Interviewer: The target is an iron/zinc purple acid phosphatase-like C-terminal domain-containing protein.

Target sequence: MYTSAFDSTRETRMRLMVQVYLEPLFYQYHVDLNLFAYRHSYERSCPMFQGKCIDDGITLVLIGMAGQSLDSDIYYPVVWSKYHDQQFGYTTIFANRTCLHFSYHHSRDDKIVDQFILQK

Starting minibinder: MAELEFKFEPEKNRYAFFVLWVKQSKNAEEIRKALKKKLAKRLGIDDDEDLLLIEKAFYDDDGNPFGLKIEVYKKKNGKYEPVDVDDVQ

The two are predicted to dock like this:
């Protein structure tokens, strides 16, 4: 789990488990997109590994904003964060083996507010 | 193309979950095995039955796999509950 928002000590333990132990595994096996939902907000990374944008990196998307609450966040400027949002929402994906279209919608009005395509 | 809609409701499912875009089913199975081993260690789980992974594979209209969703549960007091930060070693 990556976020550019300030996190608590509890969130840090979960984040470190993901970053130190799981992310290298996903990178080794050429994962292109990884979704996480522990934190209650939306945030999308560049294609990334270990905090650095790279061409063959993993696009990481936090999608914890579909529940009953949203986290209150102070965000820091980081190069890997491409979009973040603190609204209730949901995501839609159109995909096959070589192409994936991702859209983040606000739940209130179904408006698409972030969108990207992965191709191989 | 297959169409998917995701809502993750953390109040009902307080767990990290993964959607993996993996071209080869062989890689997906290897990821699953390695992931289970790493999670058991980090969650302090000695008994394999105490860690539950619920898996769903996604296929395109031609039947080719392109993704994998994994939900992680730990057995607590005889019942499987979503993993929480307090479960992390």
């Amino acid at each position: 789990m990556y976020t550019s928002a300030f996190d608590s000590t509890r969130e840090t333990r979960m984040r470190l488990m993901v970053q130190v132990y799981l992310e290298p595994l996903f990178y080794q096996y050429h994962v292109d997109l990884n979704l996480f939902a522990y934190r209650h907000s939306y945030e999308r990374s560049c294609p990334m590994f270990q905090g650095k944008c790279i061409d063959d990196g993993i696009t990481l998307v936090l999608i914890g904003m579909a529940g009953q609450s949203l986290d209150s966040d102070i965000y820091y400027p980081v190069v890997w964060s491409k979009y973040h949002d603190q609204q209730f929402g949901y995501t839609t994906i159109f995909a096959n083996r070589t192409c994936l279209h991702f859209s983040y919608h606000h739940s209130r009005d179904d408006k698409i507010v972030d969108q990207f395509i992965l191709q191989k | 193309m297959a169409e998917l809609e995701f809502k993750f409701e953390p109040e009902k499912n307080r767990y990290a979950f993964f959607v993996l875009w993996v071209k080869q089913s062989k890689n997906a199975e290897e990821i699953r095995k390695a992931l289970k081993k790493k999670l058991a260690k980090r969650l302090g789980i000695d008994d394999d039955e105490d860690l539950l992974l619920i898996e769903k594979a996604f296929y395109d209209d031609d039947g080719n796999p392109f993704g994998l969703k994994i939900e992680v549960y730990k057995k607590k007091n005889g019942k499987y509950e979503p993993v929480d930060v307090d479960d992390v070693q």

Designer: All structures and binding effects discussed here are computed predictions, not measurements.

Interviewer: What does W21Q+F66Y do to the binder?

Designer: Both positions sit on strands. W21 lies against target D32, R97, L100 and their neighbors and hydrogen-bonds to the N96 backbone, while F66 touches target A95 and N96. The variant is predicted to bind far worse, and its placement on the target is too uncertain to describe. Losing the large tryptophan ring may matter, but the two effects cannot be separated.

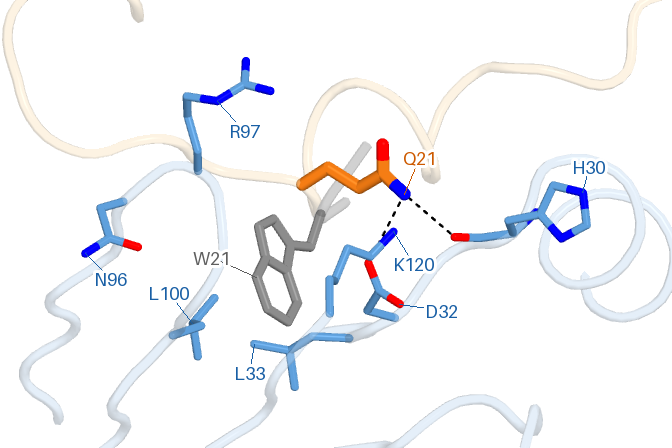
W21Q near target H30, D32, L33, N96, R97, L100 and K120, with the old side chain gray, the new one orange and target residues blue. Only one of the repeated predictions is pictured each time, with dashes for its possible hydrogen bonds; the text follows the consensus of the predictions, so the two can differ.

Interviewer: And R42I, in the first helix?

Designer: R42 rests against target M17 and Y21. The mutation is computed to be favorable and enters the parent sequence. Isoleucine keeps both contacts and adds target L22, so a nonpolar side chain probably suits this hydrophobic helix face better than a charged one.

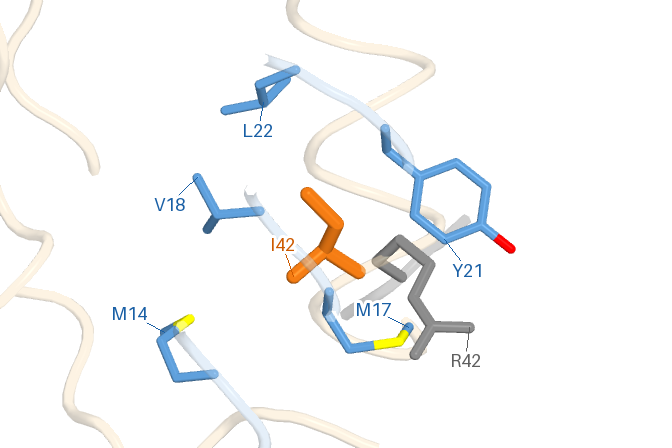
R42I beside target M17, Y21 and L22.

Interviewer: What about V83I?

Designer: This loop valine only grazes target M14. Predicted binding is essentially unchanged, so valine stays. Isoleucine makes no lasting target contact, which suggests that its extra carbon has nothing to fill.

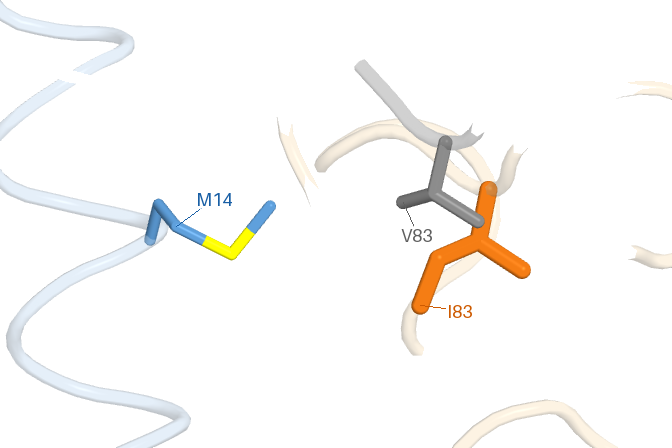
V83I with target M14.

Interviewer: How does K23D+F66D fare?

Designer: Loop residue K23 makes a backbone hydrogen bond to target D32 and touches K120. F66, in the current parent sequence, meets target A95, N96 and R97. The pair is computed to be strongly unfavorable and is dropped. D23 merely brushes the target, D66 has no steady contact, and binder D60 loses a salt bridge to target R97. Placing an acid near target D32 and removing aromatic packing could both contribute.

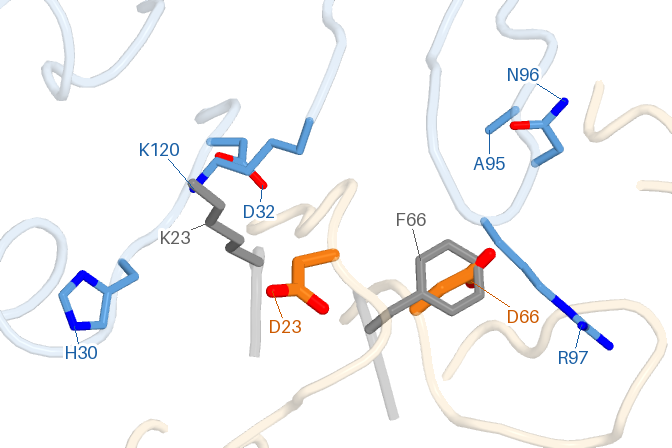
K23D+F66D with target D32, A95, N96, R97 and K120.

Interviewer: What happens with Y15L?

Designer: Y15, in a loop, touches target M14 and pairs its backbone with A37. The variant is predicted to bind better and becomes the parent sequence. Leucine itself only skims target V18 and F36, but binder F17 gains packing against target L22, F26 and F36, while binder V19 and L20 lose some contacts. The benefit may come from the neighboring strand settling differently.

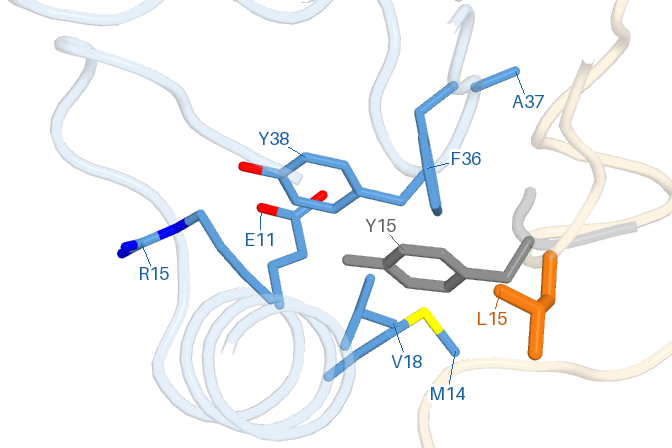
Y15L among target M14, V18, F36 and A37.

Interviewer: Does the charge reversal E30K matter?

Designer: E30 sits in the first helix against target Y29. The mutation is computed to be neutral, leaving the parent sequence as it is. Lysine touches the same tyrosine, so the contact probably depends little on charge.

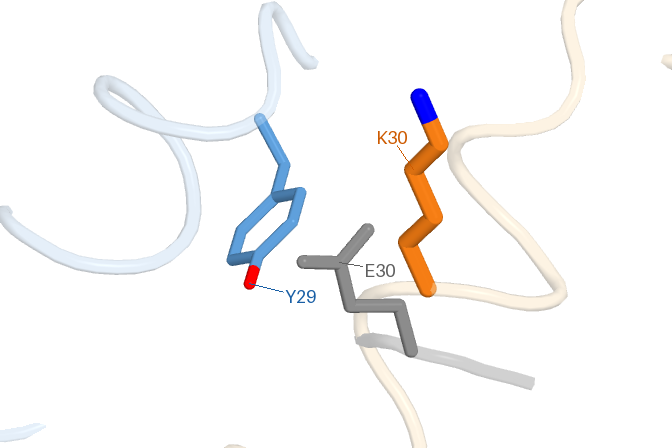
E30K beside target Y29.

Interviewer: And F17V+K38A?

Designer: Strand residue F17 contacts target L22, F26 and F36, and helix residue K38 contacts target Y21 and L22. This variant is predicted to bind worse, so neither mutation is kept. V17 hardly reaches target L35, and A38 retains only Y21. Both shorter side chains give up nonpolar packing, a likely cost, though their shares are unknown.

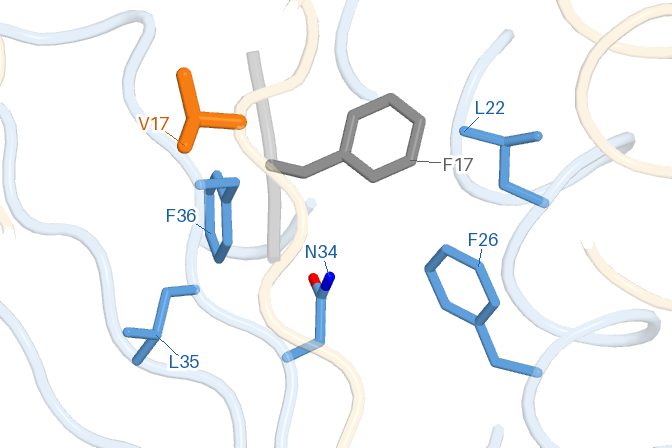
F17V with target L22, F26, L35 and F36.

Interviewer: What does V85A do?

Designer: V85 lies in a loop against target R10 and M14. Alanine is computed to be unfavorable, and valine remains. A85 touches target R10 and Y38 but loses M14, suggesting that valine's branches provide useful packing against the methionine.

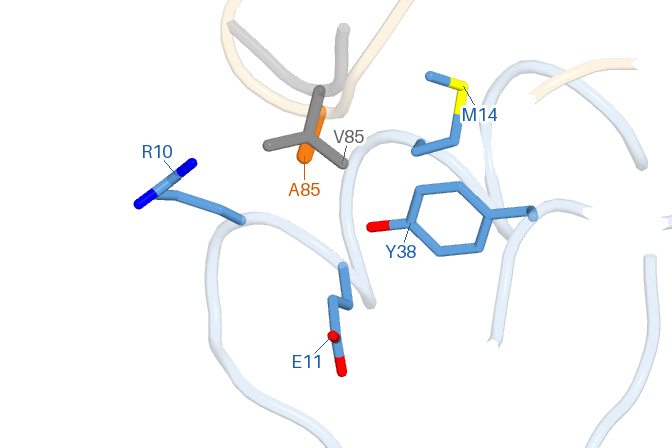
V85A near target R10, M14 and Y38.

Interviewer: How about E30K+I31L?

Designer: Both helix residues touch target Y29, and I31 also meets F26. The combination is predicted to bind better, and both mutations join the parent sequence. Those contacts persist, and L31 adds target L25. Since E30K alone is neutral, leucine probably supplies the gain, perhaps because its shape fits this patch better. A joint effect remains possible.

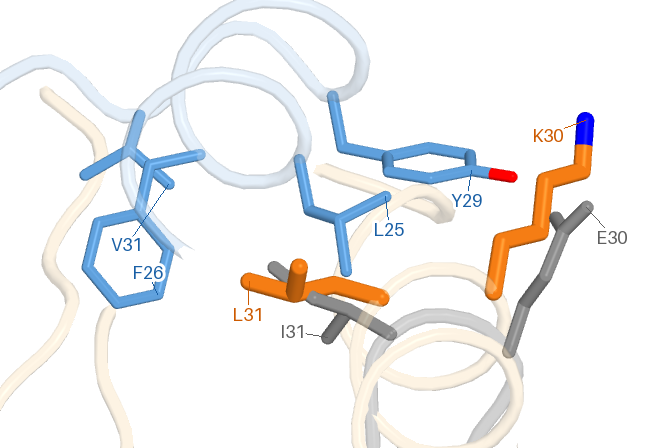
E30K+I31L with target L25, F26, Y29 and V31.

Interviewer: What comes of D84T?

Designer: Loop residue D84 forms a salt bridge with target R10. The variant is predicted to bind about as well, and aspartate stays. Threonine makes only glancing contact with R10, so that bridge seems dispensable. Water often competes with such surface charge pairs.

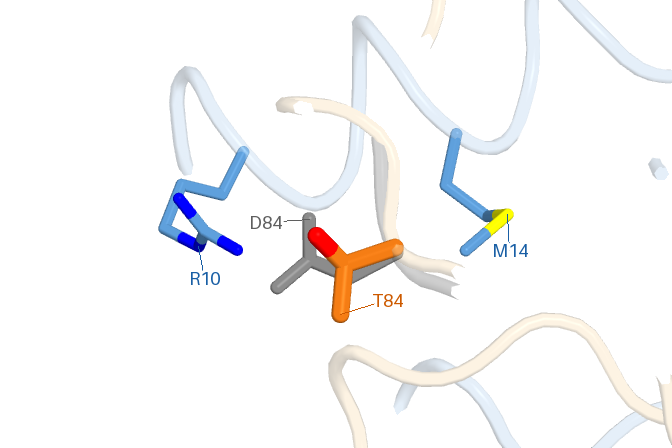
D84T near target R10 and M14.

Interviewer: And W21F?

Designer: In the current parent sequence, W21 hydrogen-bonds to the backbone of target Y29 and H30 and rests on V31. The computed effect is neutral, so tryptophan is retained. Phenylalanine lies against target H30 and V31 without those hydrogen bonds, implying that aromatic packing may be enough here.

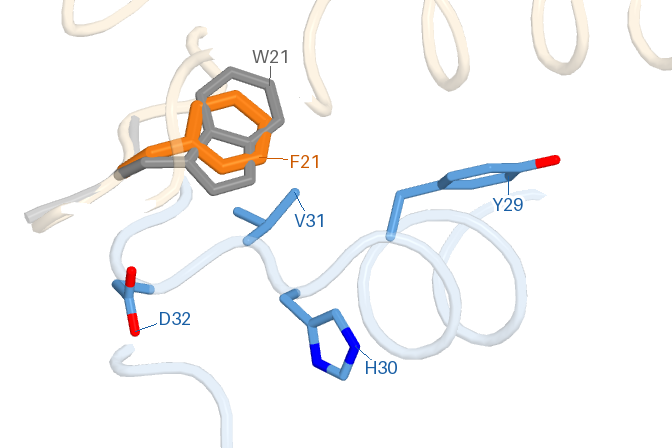
W21F with target Y29, H30, V31 and D32.

Interviewer: What does A34V change?

Designer: A34 faces target L25 and Y29 from the first helix. Predicted binding holds steady, and the mutation is not adopted. Valine touches the same two residues, so its extra bulk appears to fit without finding a new partner.

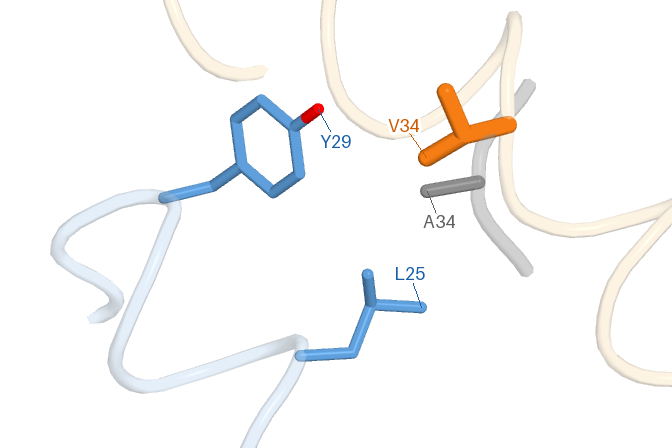
A34V beside target L25 and Y29.

Interviewer: And N27L, in the same helix?

Designer: N27 lies against target Y29 and hydrogen-bonds to its backbone. With leucine, the design is predicted to bind worse, so asparagine stays. L27 touches target Y29 and H30, but its side chain cannot form hydrogen bonds. The added packing probably fails to make up for the lost polar contact.

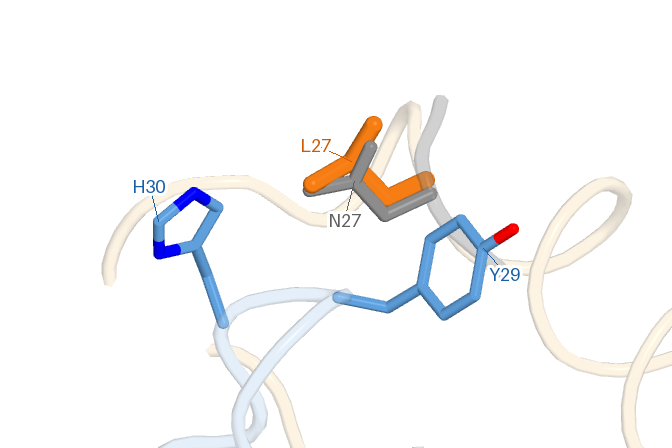
N27L with target Y29 and H30.

Interviewer: How does F6Y compare?

Designer: F6, on the first strand, contacts target L35 and I93 and makes backbone hydrogen bonds with T91. Tyrosine is computed to be neutral and is not carried forward. Y6 instead pairs its backbone with target I93, while binder L15 and D84 gain contacts with target F36 and Y38, respectively. These gains may offset the losses, but the contacts give no clear explanation.

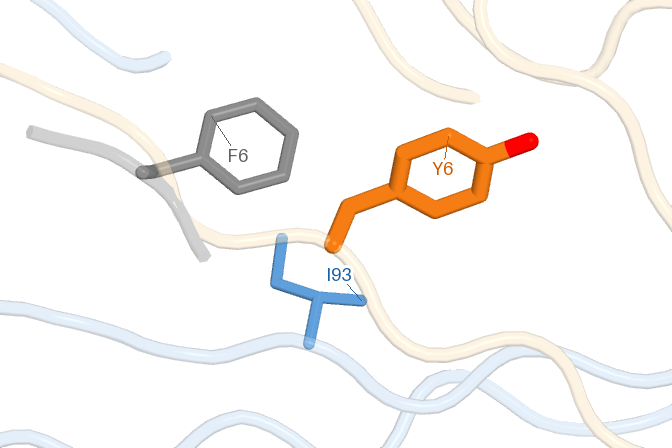
F6Y near target I93, with the old binder overlaid on the new pose.

Interviewer: What about E3K+F8L?

Designer: Strand residue E3 touches target F94, and loop residue F8 meets target F36, A37 and I63. No real change in binding is predicted, and the parent sequence stands. K3 adds target T92 and L8 keeps the phenylalanine's partners, while binder K12 loses salt bridges to target E11 and D71. Leucine seems adequate for this patch, although opposing effects could be canceling.

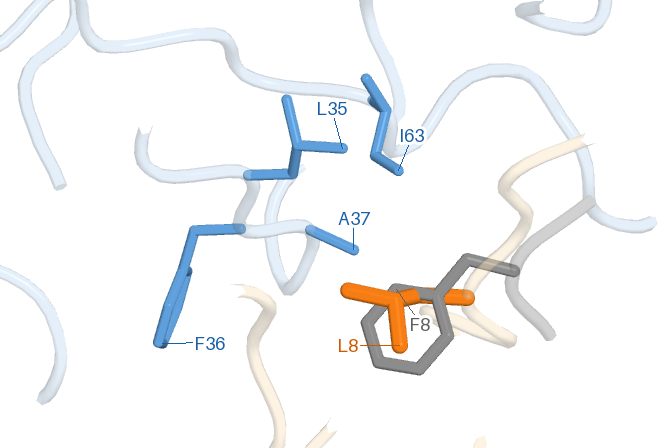
F8L among target L35, F36, A37 and I63.

Interviewer: And K30R?

Designer: K30 rests on target Y29. Arginine is computed to be neither favorable nor unfavorable, so lysine stays. R30 keeps the contact. Glutamate, lysine and arginine all have a hydrocarbon stretch that can lie against a ring, which may explain their similar results.

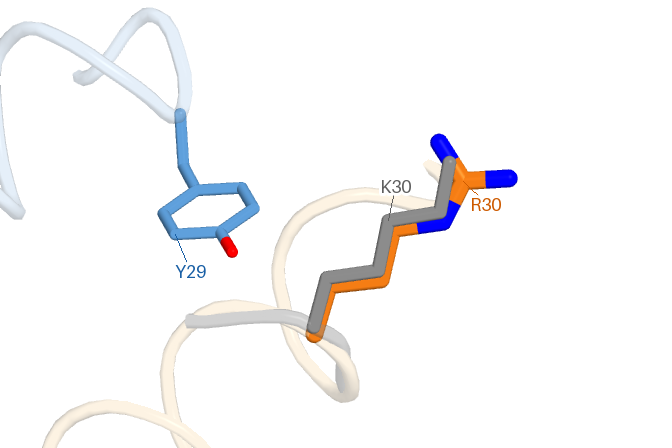
K30R beside target Y29.

Interviewer: Which design is best overall?

Designer: The one carrying Y15L+E30K+I31L+R42I. It is predicted to bind far better than the starting minibinder, and its interface is modelled with confidence.

Final sequence: MAELEFKFEPEKNRLAFFVLWVKQSKNAEKLRKALKKKLAKILGIDDDEDLLLIEKAFYDDDGNPFGLKIEVYKKKNGKYEPVDVDDVQ

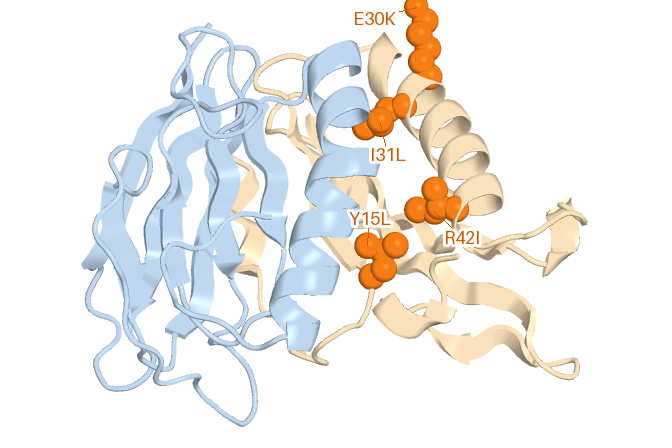
The whole final complex, with the target pale blue, the binder pale orange and side chains that differ from the start as orange spheres.

Interviewer: What does this target want from a binder?

Designer: The predictions favor backbone pairing supported by hydrophobic packing. Binder A2, L4 and F6 pair with the target strand spanning T91 to A95, while binder F18 and L20 pair with target D32, L33 and L35.

Against the target's helical surface from M14 to Y29, they favor isoleucine at binder position 42, leucine at 15, probably leucine at 31, and valine over alanine at 85. Binder position 27 does better with hydrogen-bonding asparagine than with leucine. There is more freedom elsewhere on the binder: 21 accepts tryptophan or phenylalanine, 30 accepts either charge, and 84 can do without its salt bridge.

The predictions argue against shrinking binder F17 and K38 together, placing aspartates at both 23 and 66, or combining glutamine at 21 with tyrosine at 66. Each of those pairs removes an aromatic ring from the interface, so keeping rings at binder positions 17, 21 and 66 is the cautious choice.